# A minibinder against the UPF0291 protein SG0102_14730

The starting design was an 87-residue minibinder that laid two helices against the helical part of its target and paired its first strand with the target's strand. That target was the UPF0291 protein SG0102_14730, from Bacillota, or possibly one domain of it.

Target: MANEMEQLIAEINALAHKSKEVGLTDEEKERQQALRAKYIEIFKGNLRSQLENIRVVDPNGNDITPRRKHKKVN

Starting design: SEADISSAVAAAVIALIREIEENGEKLPGVIKVEPKGLSSRRIMRRLMEHFPIISNLFGGNAIFEIIMDKDKNLWIFWSFKDDEDNQ

Modelled complex:
């Protein structure tokens, strides 16, 4: 059974390998962006609504921990 | 727990990728990962496994370093190679 993660990693590595040898076309660069989004989506499934077991901070001290957002008031 | 470690690693991976994308002018960057009641060593090892994959998401041009400080916080630094022109 091929899992989605294994297939995704293979695609990521293939594009990177091509990039190092011959470079990527604009079309292939767009594919690379799409693979980033897919990779992120897999990890979004692992995020818990309570992210109190970790905090991620940028150099300015801002909390950049990914969080599930709900509706906003407007 | 393993689910908590996986969730913490996922948060750090997502934050790292987003920070690299947001700073799309290829500036060197850093983020700090603060585990809360979790093993920093386990999180660090898991994150290091992702660095080659994350670099490949950006064309193999991202270089990562990770350092654990004495408070067990993790510091991830990244930079980009310019047009494979350096070394």
């Amino acid at each position: 059974m091929a899992n989605e993660m294994e297939q995704l990693i293979a695609e990521i590595n293939a594009l990177a390998h091509k990039s190092k040898e011959v470079g990527l076309t604009d079309e292939e660069k767009e594919r690379q962006q799409a693979l980033r989004a897919k990779y992120i989506e897999i990890f979004k499934g692992n995020l818990r609504s309570q992210l109190e077991n970790i905090r991620v901070v940028d150099p300015n001290g801002n909390d950049i921990t990914p969080r599930r957002k709900h509706k906003k008031v407007n | 727990s393993e689910a908590d470690i996986s969730s913490a690693v996922a948060a750090a991976v997502i934050a790292l990728i987003r920070e690299i994308e947001e700073n799309g002018e290829k500036l060197p960057g850093v983020i700090k990962v603060e585990p809360k009641g979790l093993s920093s060593r386990r999180i660090m090892r898991r994150l290091m496994e992702h660095f080659p994959i994350i670099s490949n998401l950006f064309g193999g041009n991202a270089i990562f370093e990770i350092i654990m400080d004495k408070d067990k916080n993790l510091w991830i630094f990244w930079s980009f190679k310019d047009d494979e022109d350096n070394q």

The binder's first helix ran along target Y39, I40 and F43, while its second reached across to I9, I12 and L35. The paired strand lay beside target I54 through V57.

Nothing here was made or measured, and every structure and effect on binding is a prediction. Each trial was compared with the parent sequence, meaning the best design up to that point.

## The helical faces and the strand edge

Trial 1, V13->I + R18->E in the first helix, came out far behind in the prediction. Binder V13 had rested on target Y39 and F43, and R18 had sat near the like-charged target K44. A glutamate might have been expected to suit that lysine, yet the variant could not be placed reliably, and this trial could not separate the two edits.

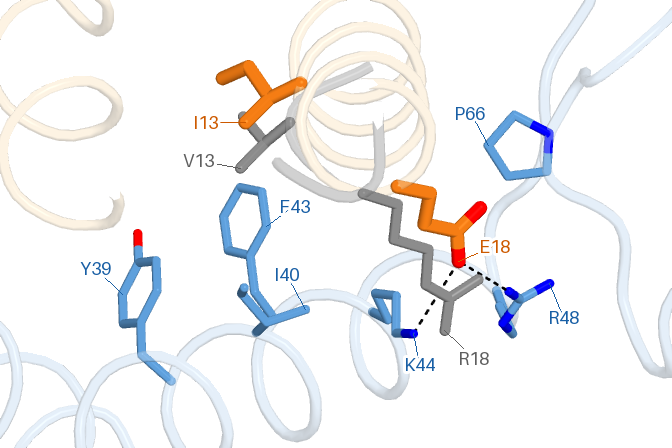
V13->I + R18->E near target Y39, F43 and K44, with old side chains in gray, new ones in orange and target residues in blue. These views use one predicted model apiece and draw its polar contacts as dashes; the text counts only contacts that most of the models share.

In trial 2, F58->R in the second helix was predicted to destabilize the complex severely. The binder's phenylalanine had lain against target R36, and with arginine no dependable arrangement emerged. Putting one positive charge beside another was a likely cause.

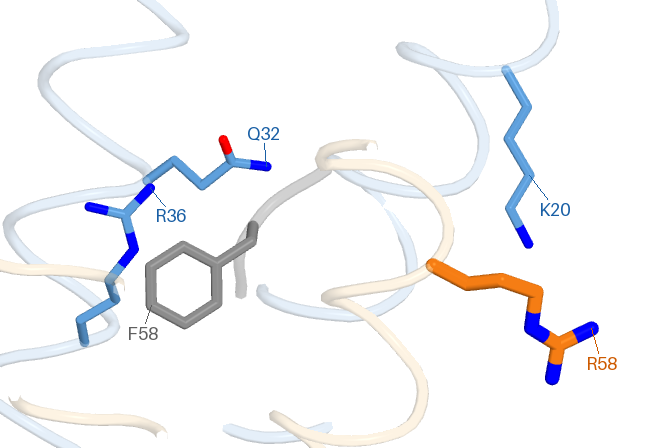
F58->R, laid onto the parent's pose, near target K20, Q32 and R36.

Trial 3 made I14->L in the first helix and was predicted to weaken binding. Leucine touched the same target residues as isoleucine: I40, F43, K44, L47 and P66. Elsewhere, binder S7 lost its hydrogen bond to the backbone of target N46, while binder V13 and L57 lost contact with target Y39 and L35, respectively. Moving a branch in the side chain may have shifted how the helix sat.

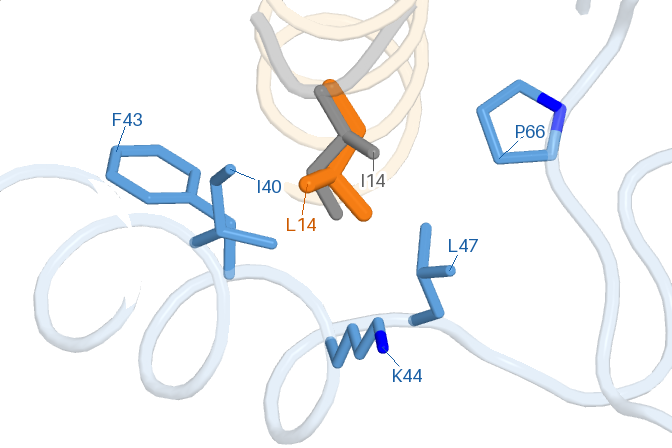
I14->L among target I40, F43, K44, L47 and P66.

A15->K + E34->Y, in trial 4, was predicted to be very harmful. In the first helix, binder A15 had nestled against target V56 and P66. On the strand, E34 had held target R55 through backbone pairing and a salt bridge. The variant had no trustworthy binding mode, which could reflect crowding by lysine, loss of the charge pair, or both.

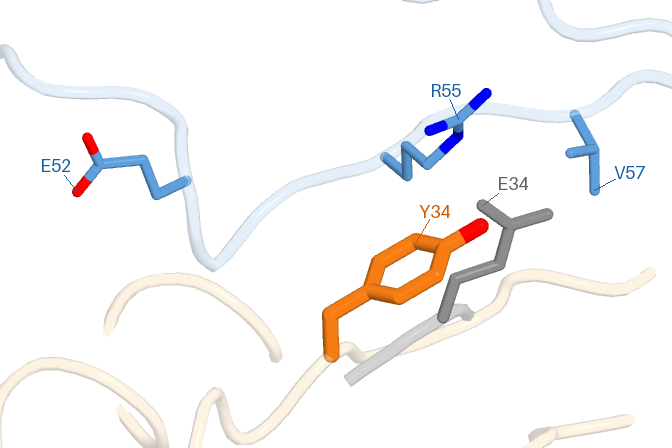
E34->Y beside target E52, R55 and V57.

Trial 5 combined I14->Y + L57->E and fell far behind in the prediction, leaving the binder's position uncertain. Binder I14 had filled the site around target F43 and L47, and L57, in the second helix, had covered target I12, L35, R36 and Y39. A bulky ring and a charge could each have disturbed these largely hydrophobic contacts.

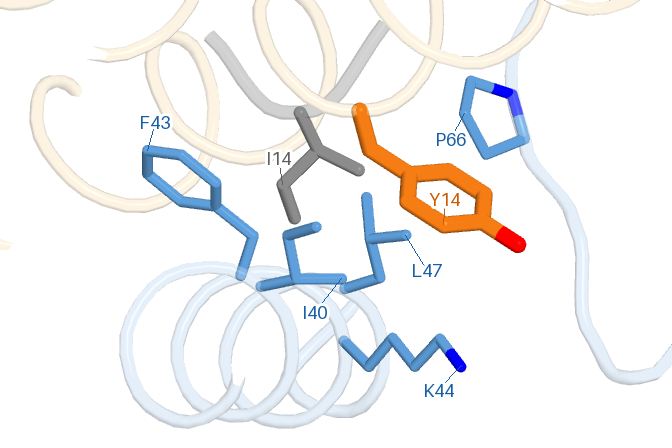
I14->Y among target I40, F43, K44, L47 and P66.

## Along the first helix

With R18->Q, trial 6 was predicted to be harmless but no help, and the edit was not kept. Glutamine removed the like-charge pairing with target K44 and only grazed I40. Binder E25 gained a salt bridge to target R36, while binder S7 stopped packing against target R48. Apparently the repulsion had cost little.

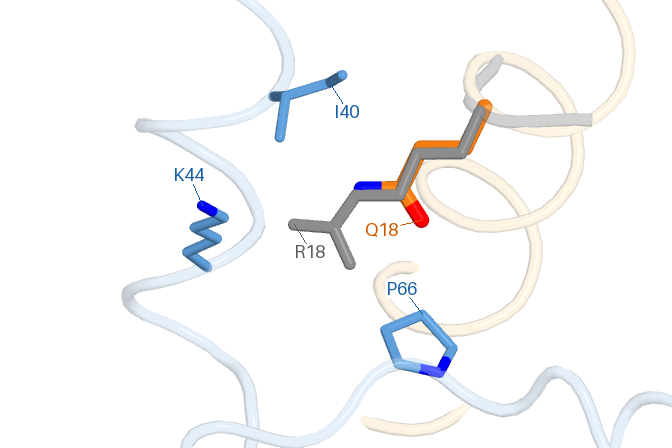
R18->Q near target I40, K44 and P66.

The prediction put trial 7, A8->S, behind its parent. Serine still touched target I54, and binder E25 again bridged to target R36, but binder V13 lost target Y39. A hydroxyl probably suited the oily side chain of I54 less well than alanine's methyl group did.

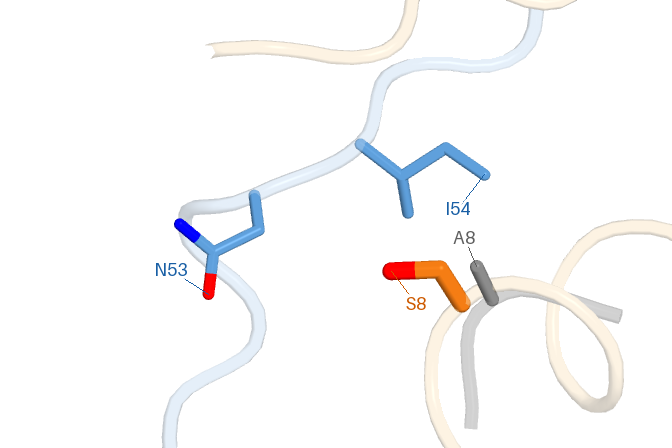
A8->S beside target N53 and I54.

Trial 8, A15->M, was predicted to weaken binding greatly. The alanine's fit against target V56 and P66 gave way to a complex that could not be modelled with confidence. Since methionine is hydrophobic, size seemed the likelier problem, which would also fit the lysine variant in trial 4.

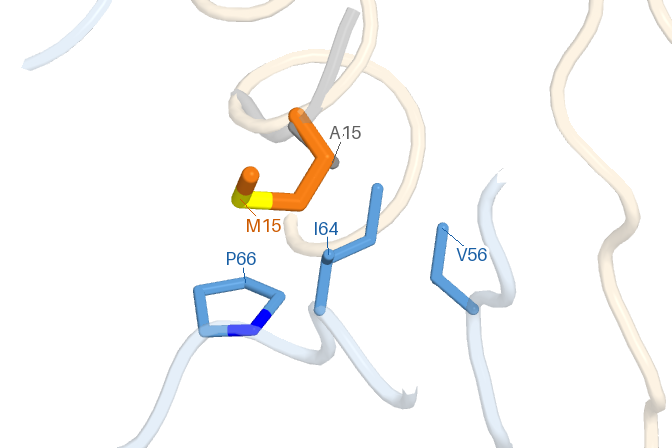
A15->M near target V56, I64 and P66.

## The loops and the second helix

Two loop edits, K36->L + G59->N, left trial 9 level in the prediction and were not retained. Binder L36 kept the lysine's backbone hydrogen bond and packing with target N53, and also reached I54. Where glycine had only brushed the surface, binder N59 formed hydrogen bonds with target S19 and Q32. The added contacts brought no net gain, perhaps because exposed polar groups are already well served by water.

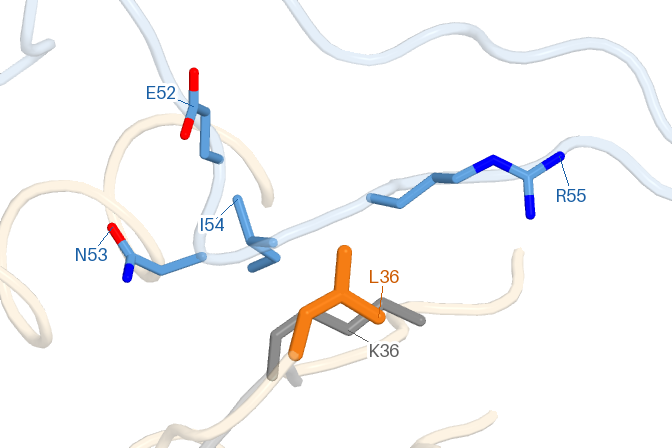
K36->L beside target E52, N53, I54 and R55.

In trial 10, L57->R was predicted to be severely harmful, and no convincing complex formed. The binder's leucine had been tucked among target I12, L35, R36 and Y39. Together with the glutamate variant in trial 5, this suggested that the site disfavored a charge of either sign.

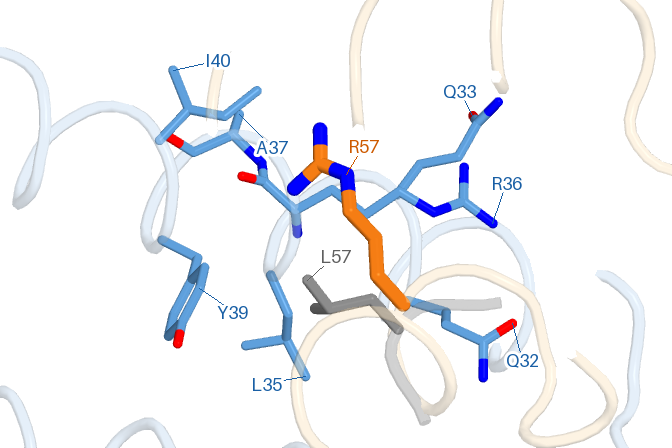
L57->R, laid onto the parent's pose, near target L35, R36 and Y39.

Trial 11, L38->Q + N56->Y, was predicted to destabilize the complex greatly. Binder L38, in a loop, had leaned on target N53. Binder N56, in the second helix, had made hydrogen bonds with target N13 and Q32 and touched A16. Tyrosine may have been too large for that polar niche, but with two edits and no reliable structure, the cause stayed open.

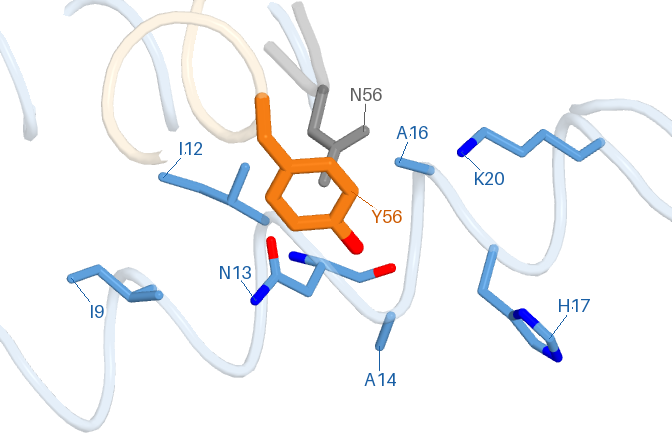
N56->Y, laid onto the parent's pose, near target I12, N13 and A16.

## The first helix and the paired strand

Trial 12 tested V13->I alone and was predicted to strengthen binding, so it became the parent sequence. Like valine, the binder's isoleucine lay against target Y39 and F43, while binder A15 lost contact with target P66. The extra carbon may have filled the space beside the rings better, although no new contact showed this. In hindsight, the setback in trial 1 pointed to R18->E or to the combination.

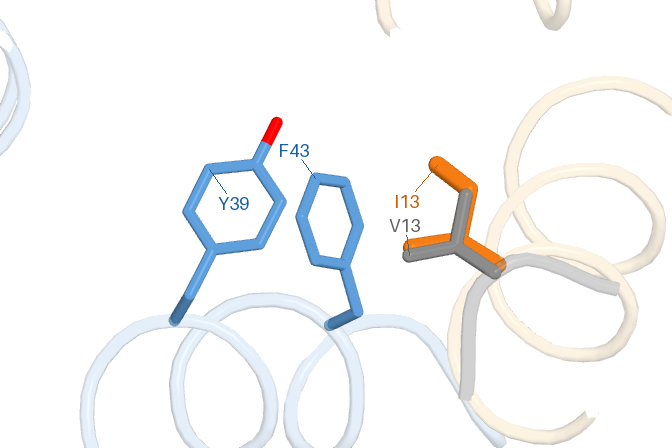
V13->I against target Y39 and F43.

On that background, P35->L in the strand brought trial 13 out ahead in the prediction and was carried forward. Proline had scarcely reached target N53 and I54, whereas leucine packed against I54. Binder A11 also gained contact with target I54, and binder I53 with target I12. Leucine probably covered the hydrophobic patch better, and it may have suited a strand better than proline, which lacks a backbone NH.

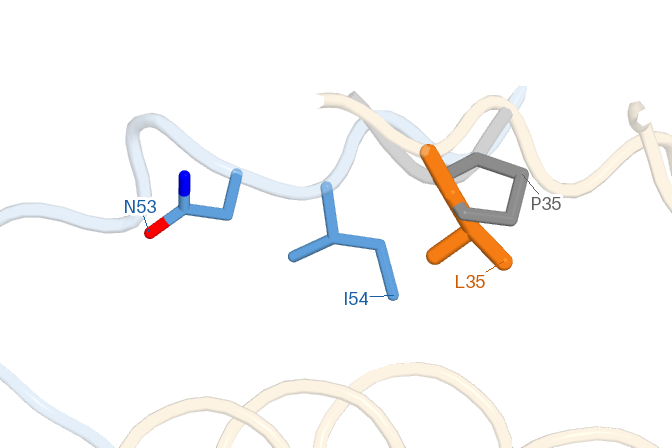
P35->L beside target N53 and I54.

Trial 14, A3->V + E21->K in the first helix, was predicted to weaken binding sharply, with no settled placement of the binder. Binder A3 had only skimmed target R48, but E21 had packed against target R36 and formed a salt bridge with it. Reversing that charge was the more obvious suspect, though it was not tested alone.

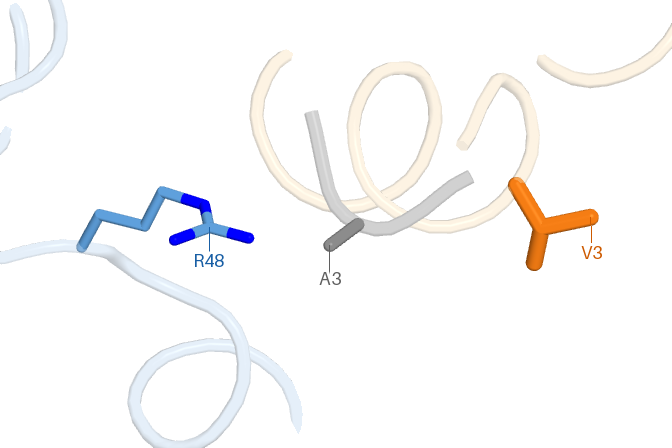
A3->V, laid onto the parent's pose, near target R48.

In trial 15, E21->W also came out far behind in the prediction, again without a credible complex. Tryptophan can stack on arginine, but it cannot form the salt bridge that the binder's glutamate had made with target R36. Both variants at this position fitted a preference for an acidic side chain.

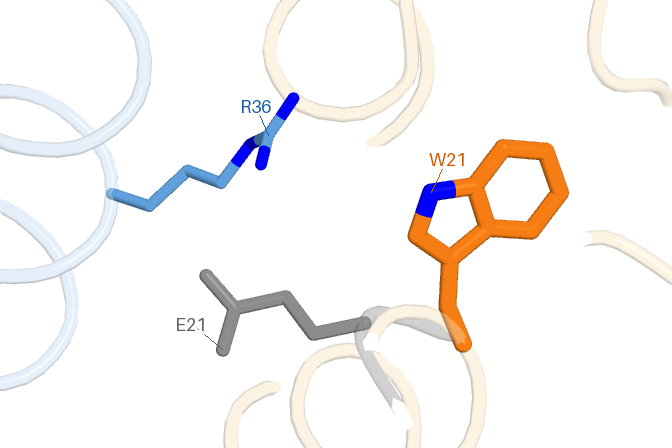
E21->W, laid onto the parent's pose, near target R36.

## The hydrophobic patches and their polar rims

I53->E, in the second helix, was predicted to be very harmful in trial 16. The binder's isoleucine had packed against target I9, I12 and Y39, and glutamate offered only a hydrogen bond to Y39. Farther away, binder D4 lost its salt bridge to target R48, and S7 lost its packing there. The hydrogen bond seemed poor compensation for putting a charge on a hydrophobic patch.

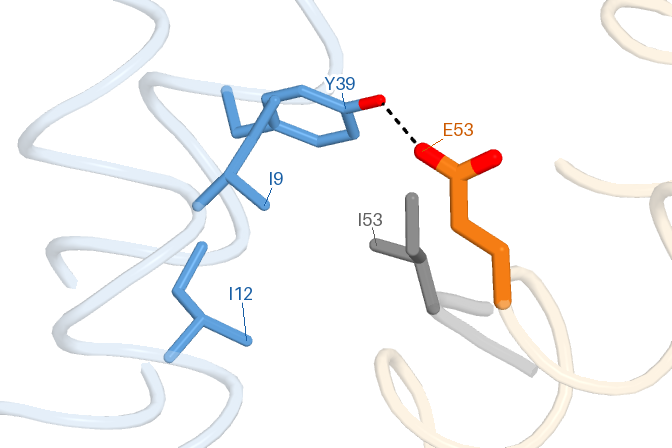
I53->E near target I9, I12 and Y39.

Trial 17, A12->F in the first helix, was predicted to make no real difference and was set aside. Phenylalanine packed against target I54 and V56, which alanine had hardly reached. However, binder A11 and V33 lost target I54, and binder V30 lost target P59. The ring appeared to trade existing contacts for its own.

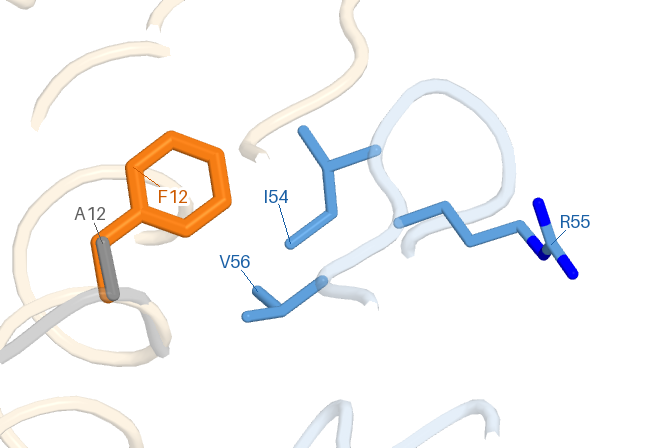
A12->F beside target I54, R55 and V56.

Trial 18 brought A10->S + E19->I to the first helix, and the pair was predicted to stabilize the complex and was kept. Binder S10 preserved alanine's contact with target F43 and added a hydrogen bond to N46. Binder I19 stayed against target I64 while removing a negative charge near target D58. Either edit, or both, could have supplied the gain.

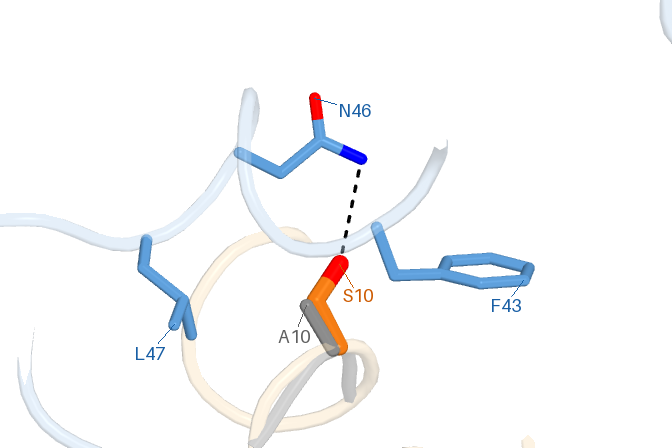
A10->S near target F43, N46 and L47.

## What this target wants from a binder

The best design overall came from trial 18 and carried A10->S + V13->I + E19->I + P35->L. It came out far ahead of the starting design in the prediction, with a confidently modelled interface.

Final design: SEADISSAVSAAIIALIRIIEENGEKLPGVIKVELKGLSSRRIMRRLMEHFPIISNLFGGNAIFEIIMDKDKNLWIFWSFKDDEDNQ

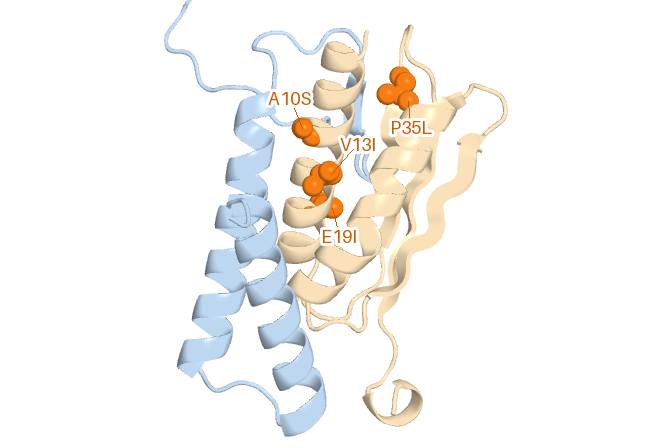
The final complex, with the target in pale blue, the binder in pale orange and side chains that differ from the start as orange spheres.

The predictions favored closely fitted hydrophobic side chains at the center of the interface. That meant isoleucine at binder positions 13 and 14 around target F43, leucine at 35 against target I54, and binder I53 and L57 across target I12 and Y39. Alanine did best at binder position 8, facing target I54, and at 15, facing target V56.

Around target R36, they favored keeping the binder's acidic E21 and aromatic F58. The best design also retained the strand pairing through binder K32, E34 and K36, the salt bridge from E34 to target R55, and the hydrogen bond from binder N56 to target N13. Binder S10 and I19 were supported only as a pair.

The changes to avoid, on these predictions, were charges on the hydrophobic patches, a positive side chain beside target R36, long side chains at binder position 15, and even the modest swap to leucine at 14. Extra contacts at binder positions 12, 36 and 59 brought no predicted advantage, which suggested that the fit of the whole interface mattered more than any added contact.